# Nanobody substitutions against PqqD

The target is coenzyme PQQ synthesis protein D (PqqD) from Microbacteriaceae.

Target sequence: MRVADGVGIEVDGDVVYAAPLPDGPIMVLQGVAALIWTVSAGLERGDVAGVVAERTGADVASIRADIDAFLREMLERGLLVED

Starting nanobody, numbered sequentially: EVQLVESGGGLVQAGGSLRLSCAASGSISNILVMGWYRQAPGKQRVVVASILGAGLTDYSNSVKGRFTISRDNAKNTVYLQMNSLKPEDTAVYYCWLLTSSGQDYWGQGTQVTVSS

Backbone model:
């Protein structure tokens, strides 16, 4: 997973701001959304849930569907792309 | 189009408990994340806890083991159970959500005051 070409990223503390440049709407990723976004960099889409589970102490089976839905949304909005 | 209504704040002695509730109403699209932020006097608003879907939670280090976030998706409601409260937990607590369309919404805030 990587940030799509033409998407601007700004990080301020634990908040990720993502927007298609130059005039696309800003999506503000906070909390667990920022965590998933940050973890996804350099991982295959299918591996993200396992890494998030390890970092949060969650059971991967209980969170996989929620993480998959979040990543699908980031792909559909053109903020992330698969390699 | 989405309205957030917070409740459950108040004054409590150190070591006490409170439960915050926040109900989302209006033209609700898919909600990706719900969470709680707080702002202490003279400080920046910071994340306390967040929940993705019905299962994945994240907490700031200062509240881990004391606070529990949960969500009732049928009611579009998020809760924060706050146990073992400390004077340092005194702040305005804000409910927050992010929709699948990328729109975020904030509640009006509810005051939590923990006396020693």
């Amino acid at each position: 997973m990587r940030v799509a070409d033409g998407v601007g990223i700004e990080v301020d503390g634990d908040v990720v701001y993502a927007a298609p440049l130059p005039d696309g709407p800003i999506m503000v990723l906070q909390g667990v959304a920022a965590l998933i976004w940050t973890v996804s960099a350099g991982l295959e889409r299918g591996d993200v849930a396992g890494v998030v589970a390890e970092r949060t102490g969650a059971d991967v089976a209980s969170i996989r569907a929620d993480i998959d839905a979040f990543l699908r949304e980031m792909l559909e909005r053109g903020l992330l792309v698969e390699d | 189009e989405v309205q957030l209504v917070e409740s459950g704040g108040g004054l409590v002695q150190a070591g006490g408990s409170l439960r915050l509730s926040c109900a989302a109403s209006g033209s609700i699209s898919n909600i990706l994340v719900m969470g709680w932020y707080r702002q202490a006097p003279g400080k920046q608003r910071v994340v306390v806890a967040s929940i993705l879907g019905a299962g994945l939670t994240d907490y700031s280090n200062s509240v881990k083991g004391r606070f529990t976030i949960s969500r009732d998706n049928a009611k579009n409601t998020v809760y924060l159970q706050m146990n073992s409260l400390k004077p340092e937990d005194t702040a305005v607590y804000y409910c927050w959500l992010l929709t699948s369309s990328g729109q975020d919404y904030w509640g009006q805030g509810t005051q939590v005051t923990v006396s020693s």

All structures and binding changes here are computed predictions, not measurements.

## Round 1: Ile51→Leu

Looking at Ile51→Leu, the predicted binding verdict is neutral. Both isomers only graze target Val32 from this CDR2 position, so moving the branch point changes little at the interface. The starting design remains the baseline.

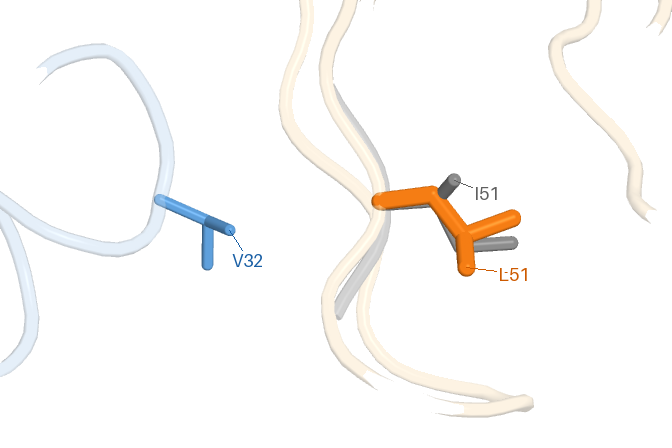
Ile51→Leu beside target Val32, with the old side chain gray, the new one orange and target residues blue. Here and below, any dashes link polar atoms that lie close in one sampled model; only those that persist from model to model count as bonds in the text.

## Round 2: Gly53→Asn/Leu56→Tyr

Predicted binding verdict for Gly53→Asn/Leu56→Tyr: worsened. In CDR2, Gly53 lies at the edge of target Asp66, while Leu56 nestles among target Val32, Ile36, Val52, Thr56, Ile63 and Ile67. The variant cannot be placed reliably. Tyrosine may be too large for that mostly hydrophobic pocket, or asparagine may crowd the loop. The baseline stays.

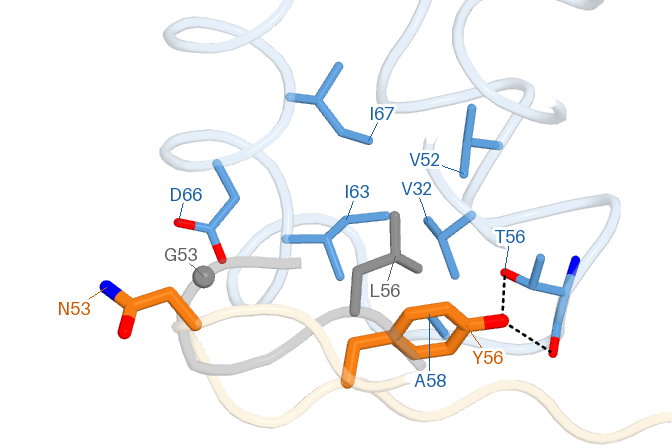
Gly53→Asn/Leu56→Tyr with target Val32, Val52, Thr56, Ile63, Asp66 and Ile67.

## Round 3: Gly102→Ile

If the binder takes on Gly102→Ile, its engagement with the target is predicted to be enhanced. The CDR3 glycine only skims target Met27 and Arg77, whereas isoleucine rests against Met27 and Met74. A hydrophobic side chain probably covers methionine surface that glycine leaves unused. Ile102 joins the baseline.

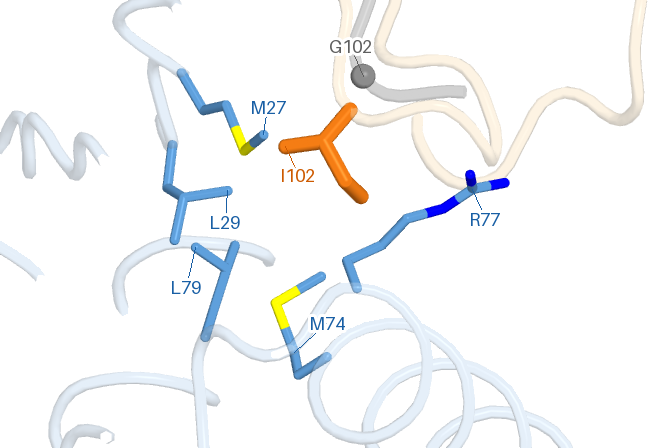
Gly102→Ile with target Met27, Leu29, Met74 and Arg77.

## Round 4: Leu32→Val/Leu52→Ile

For Leu32→Val/Leu52→Ile, the model expects binding to fall sharply. Leu32 in CDR1 leans on target Phe70 and Glu73, and Leu52 in CDR2 meets Asp66, Ile67 and Phe70 on the same helix. No dependable complex emerges. Both replacements are hydrophobic but branch closer to the backbone, suggesting that shape matters at one or both sites. Neither is kept.

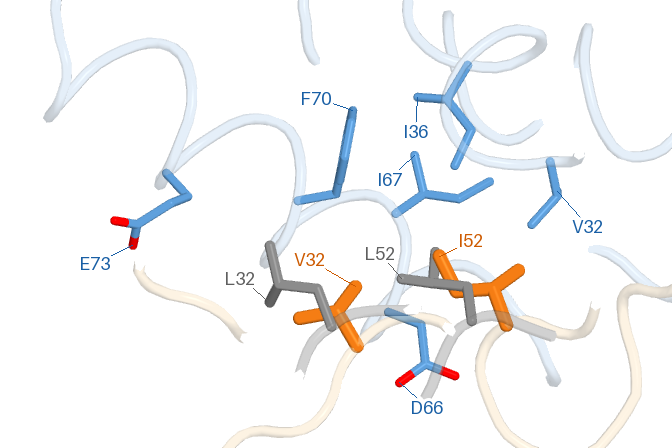
Leu32→Val/Leu52→Ile with target Asp66, Ile67, Phe70 and Glu73.

## Round 5: Ala54→Glu/Asp104→Asn

Looking at Ala54→Glu/Asp104→Asn, the computed binding verdict is favorable. In CDR3, Asn104 keeps the aspartate's contact with target Val28 and adds a hydrogen bond to its backbone, plausibly because an amide can donate where a carboxylate cannot. In CDR2, Glu54 loses the alanine's backbone hydrogen bond to target Asp66. Target Gln30 also changes framework partners, leaving binder Tyr37 for Val47. The new bond may explain the gain, but neither substitution is tested alone. Both enter the baseline.

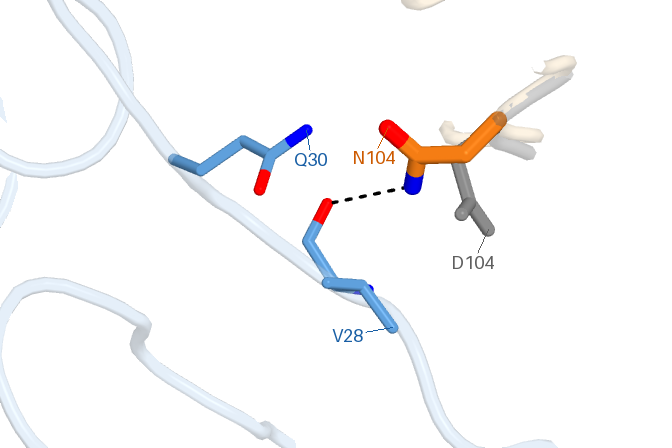
Asp104→Asn with target Val28 and Gln30.

## Round 6: Leu32→Ala/Asn104→Gln

Modelled binding verdict for Leu32→Ala/Asn104→Gln: much worsened. Alanine gives up the leucine's hold on target Phe70 and Glu73. The longer Gln104 still touches target Val28 but misses its backbone hydrogen bond. Binder Tyr37 regains its bond to target Gln30, while binder Val47 leaves that residue and binder Ser100 loses a backbone bond to target Arg77. Either substitution could contribute, and the baseline stands.

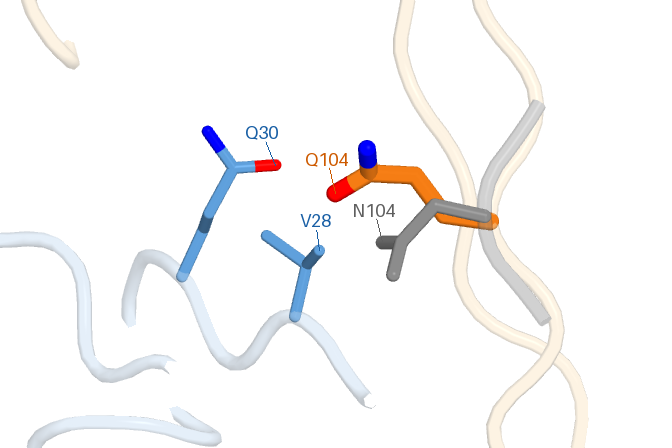
Asn104→Gln with target Val28 and Gln30.

## Round 7: Gly55→Arg/Asn104→Gln

With Gly55→Arg/Asn104→Gln, the binder's engagement is predicted to be impaired. Gly55 in CDR2 brushes target Ile63 and Asp66, whereas arginine lies against Ser62. Gln104 trades the bond to the target's Val28 backbone for one to Gln30, and binder Val47 loses its Gln30 contact. The backbone bond may be the more valuable, though the pairing leaves this uncertain. The baseline is unchanged.

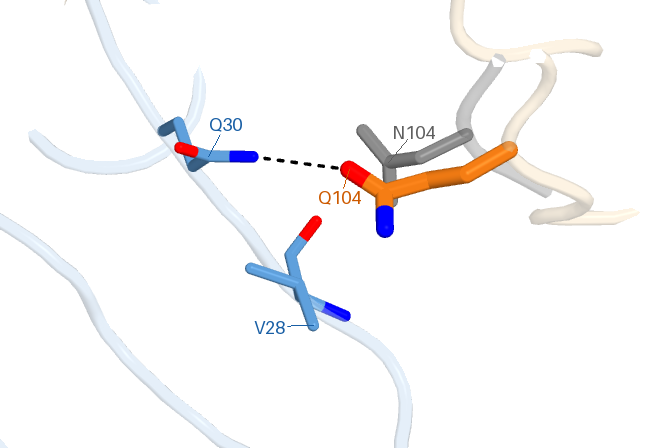
Asn104→Gln shown against target Val28 and Gln30.

## Round 8: Leu32→His/Ser50→Ile

For Leu32→His/Ser50→Ile, the model expects binding to drop steeply. Ser50 in CDR2 sits against target Val32 and hydrogen-bonds to its backbone, which an isoleucine side chain cannot do. Histidine puts a polar ring where Leu32 meets target Phe70. Either could be disruptive, but the modelled complex is too uncertain to say which. Both are dropped.

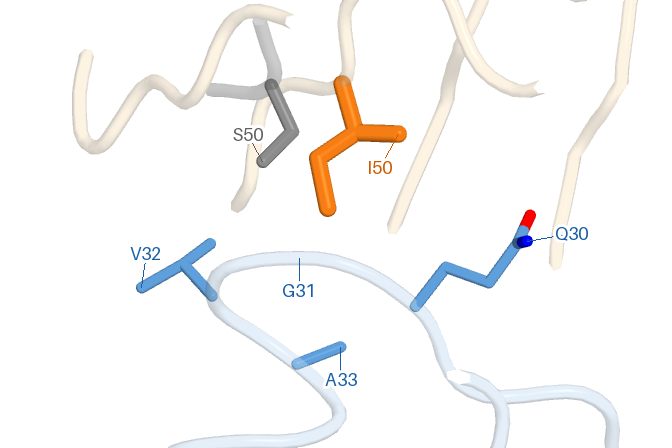
Ser50→Ile with target Gln30, Gly31, Val32 and Ala33.

## Round 9: Val33→Leu/Leu56→Pro

Looking at Val33→Leu/Leu56→Pro, the predicted binding verdict is strongly unfavorable. Val33 in CDR1 already touches target Val32, so leucine may crowd it. Proline constrains the backbone and probably cannot fill the pocket that Leu56 occupies. The model settles on no trustworthy arrangement, and the baseline holds.

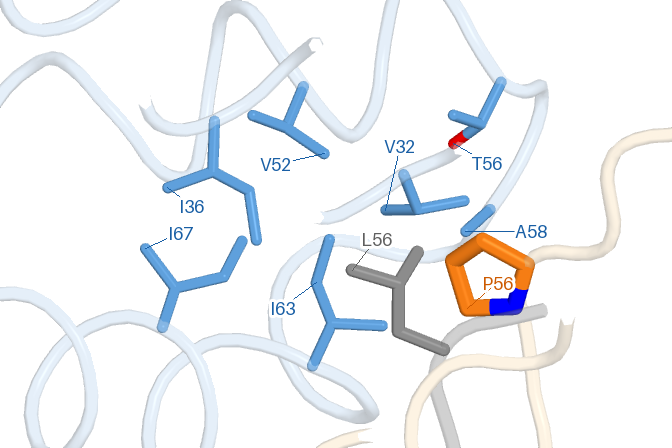
Leu56→Pro with target Val32, Ile36, Val52, Thr56, Ile63 and Ile67.

## Round 10: Ser101→Arg

Predicted binding verdict for Ser101→Arg: steady. The CDR3 serine makes only glancing contact with target Arg77. Arginine lies alongside it but brings positive charges together, so added contact and repulsion may cancel. The baseline keeps serine.

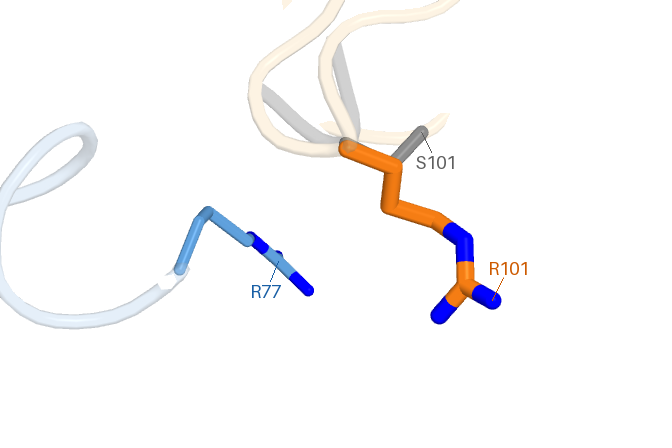
Ser101→Arg beside target Arg77.

## Round 11: Leu52→Arg/Ile102→Met

If the binder takes on Leu52→Arg/Ile102→Met, the model expects its engagement to be severely impaired. Arginine might pair with target Asp66, but it also brings charge to where leucine covers Ile67 and Phe70. Methionine replaces the branched Ile102 with a flexible chain beside target Met27 and Met74. With no reliable placement, their effects cannot be separated. Neither is retained.

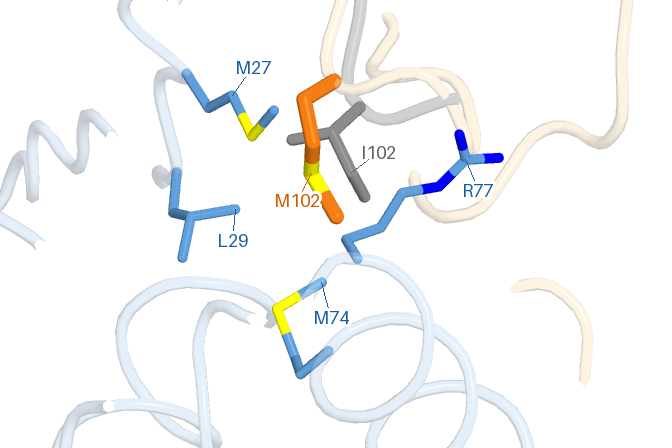
Ile102→Met, overlaid on the baseline's pose, with target Met27, Leu29, Met74 and Arg77.

## Round 12: Ser50→Asp/Leu56→Pro

For Ser50→Asp/Leu56→Pro, predicted binding falls a long way. Aspartate would put a charge against hydrophobic target Val32 in place of the small serine hydroxyl, while proline again removes the pocket-filling leucine. The binding geometry is unresolved, and since proline also features in round 9, aspartate's own cost is unknown. The baseline stays.

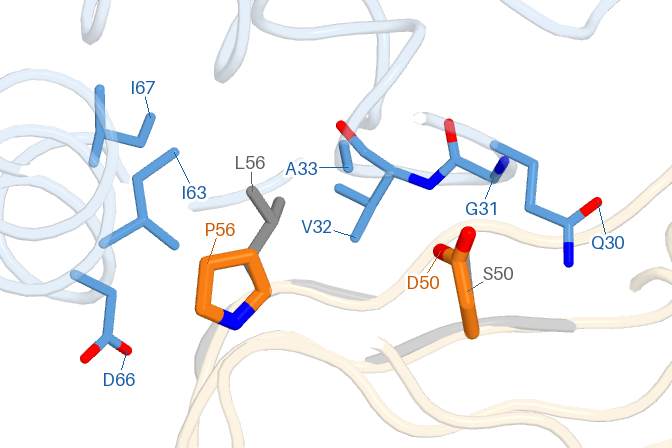
Ser50→Asp/Leu56→Pro, overlaid on the baseline's pose, with target Gln30, Gly31, Val32, Ile63 and Ile67.

## Round 13: Leu52→Phe/Ile102→Trp

Looking at Leu52→Phe/Ile102→Trp, the computed binding verdict is very unfavorable. Large rings replace aliphatic side chains that already meet the target, near its Ile67 and Phe70 at one site and its Met27 and Met74 at the other. Crowding is plausible, though there is no credible complex to confirm it. Both are set aside.

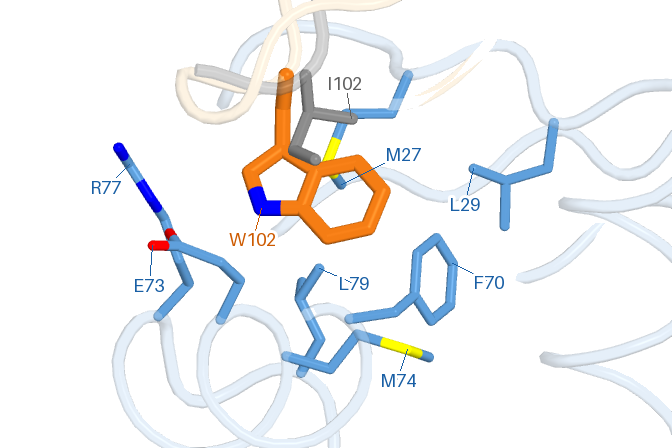
Ile102→Trp with target Met27, Leu29, Phe70, Met74 and Arg77.

## Round 14: Leu56→Ile/Leu98→Tyr

Modelled binding verdict for Leu56→Ile/Leu98→Tyr: greatly worsened. Isoleucine keeps the volume of Leu56 but presents a different shape to its pocket. Leu98 in CDR3 lightly contacts target Val28, Leu29, Ala33 and Phe70, and that space may not accommodate tyrosine. The variant's position on the target is uncertain, so the baseline remains.

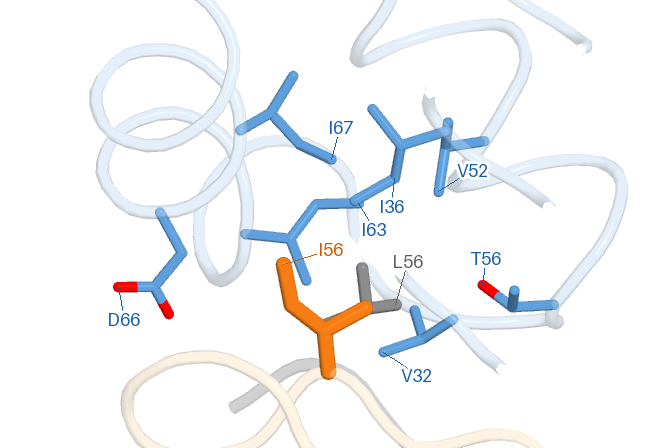
Leu56→Ile with target Val32, Ile36, Val52, Thr56, Ile63 and Ile67.

## Round 15: Leu52→Asp

With Leu52→Asp, engagement is predicted to be badly impaired. This substitution alone leaves the model unable to place the binder reliably. Aspartate removes hydrophobic cover from target Ile67 and Phe70 and would bring negative charge near Asp66. Alongside the paired isoleucine, arginine and phenylalanine variants, this suggests that the site favors both leucine's shape and its nonpolar character. Leu52 stays.

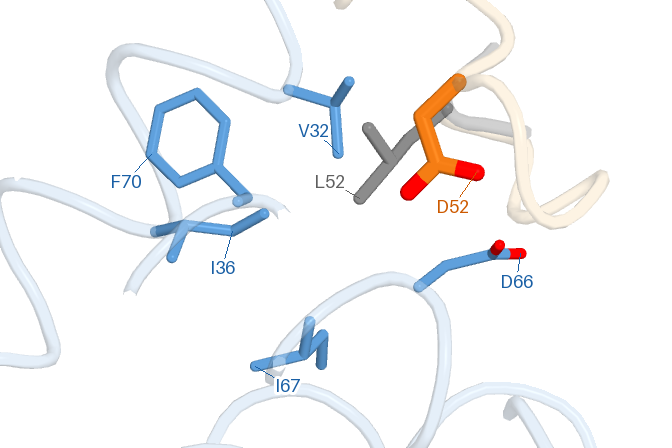
Leu52→Asp, overlaid on the baseline's pose, with target Asp66, Ile67 and Phe70.

## Round 16: Leu32→Ser/Asp58→Tyr

For Leu32→Ser/Asp58→Tyr, the model expects binding to fall heavily. Ser32 loses target Glu73 and scarcely reaches Phe70. In CDR2, Tyr58 makes less contact with target Val32 than aspartate does. Binder Ser50 also slips from Val32, Leu52 from Phe70, and Ser100 from its hydrogen bond to Arg77. The loosening spreads across the loops, and neither substitution is kept.

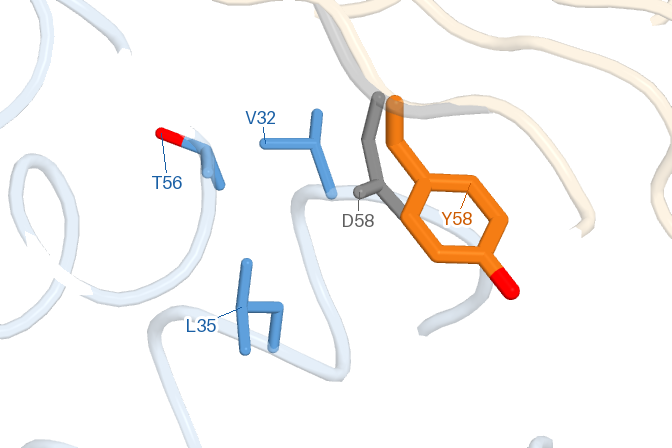
Asp58→Tyr with target Val32, Leu35 and Thr56.

## Round 17: Ser100→Asp

Looking at Ser100→Asp, the predicted binding verdict is neutral. This CDR3 position keeps its contact with target Glu73 and its backbone hydrogen bond to Arg77. The new negative charge near Glu73 carries no evident net cost, perhaps because the main-chain bond matters more than the side chain. The baseline keeps serine.

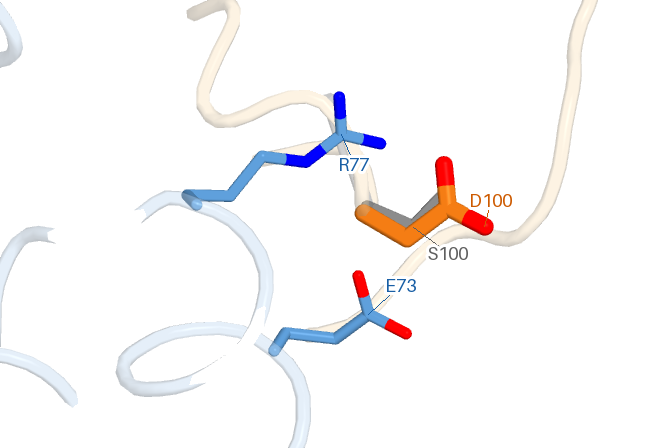
Ser100→Asp with target Glu73 and Arg77.

## Round 18: Gly55→Arg/Asp58→Leu

Predicted binding verdict for Gly55→Arg/Asp58→Leu: improved. Leu58 retains the aspartate's contact with target Val32 and extends to Leu35, replacing a charge with a nonpolar group on a hydrophobic helix surface. Arg55, like the glycine before it, stays peripheral, just brushing target Ser62 and Ile63. Leucine is the likelier contributor, especially as Arg55 accompanies a loss in round 7, but neither is isolated. Both are carried forward.

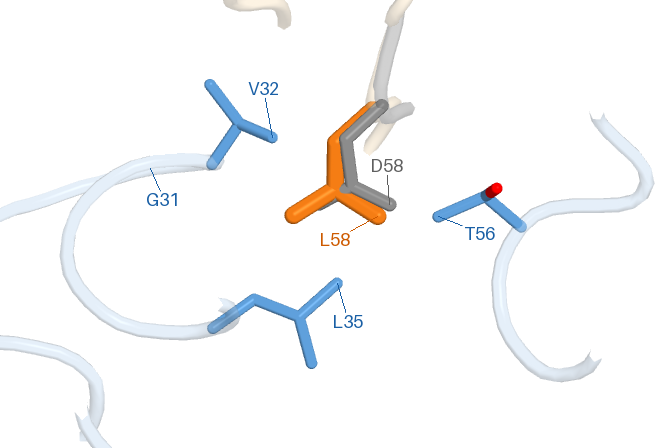
Asp58→Leu with target Gly31, Val32, Leu35 and Thr56.

## The final design

The best design overall carries Ala54→Glu/Gly55→Arg/Asp58→Leu/Gly102→Ile/Asp104→Asn. It is predicted to bind far better than the starting nanobody, with a confidently modelled interface.

Final sequence: EVQLVESGGGLVQAGGSLRLSCAASGSISNILVMGWYRQAPGKQRVVVASILGERLTLYSNSVKGRFTISRDNAKNTVYLQMNSLKPEDTAVYYCWLLTSSIQNYWGQGTQVTVSS

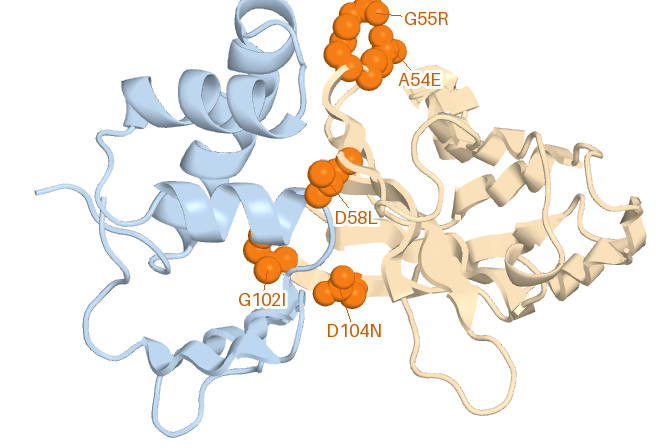
The final complex, with the target pale blue, the binder pale orange and side chains that differ from the start as orange spheres.

## What PqqD wants from a binder

The predictions favor a core of binder leucines: Leu32 against target Phe70 and Glu73, Leu52 against Asp66, Ile67 and Phe70, and Leu56 in the pocket formed by Val32, Val52, Thr56, Ile63 and Ile67. Every variant replacing one of them fares worse, although only Leu52→Asp is tested alone.

Around this core, the model favors aliphatic side chains on available hydrophobic surface. Binder Ile102 on target Met27 and Met74 is the clearest gain, and binder Leu58 on target Val32 and Leu35 is a probable one. Short polar residues appear to suit the target's backbone, with binder Ser50 bonding to Val32 and Asn104 to Val28. Binder Val33 adds contact with target Val32, binder Val47 and Trp96 flank target Gln30, and the backbone of binder Ser100 bonds to target Arg77.

The predictions argue against charge at binder position 52 and, less directly, against shrinking, rebranching or enlarging the core leucines, proline at 56, or lengthening Asn104. Binder positions 51, 100 and 101 tolerate the substitutions tried but show no predicted gain from them.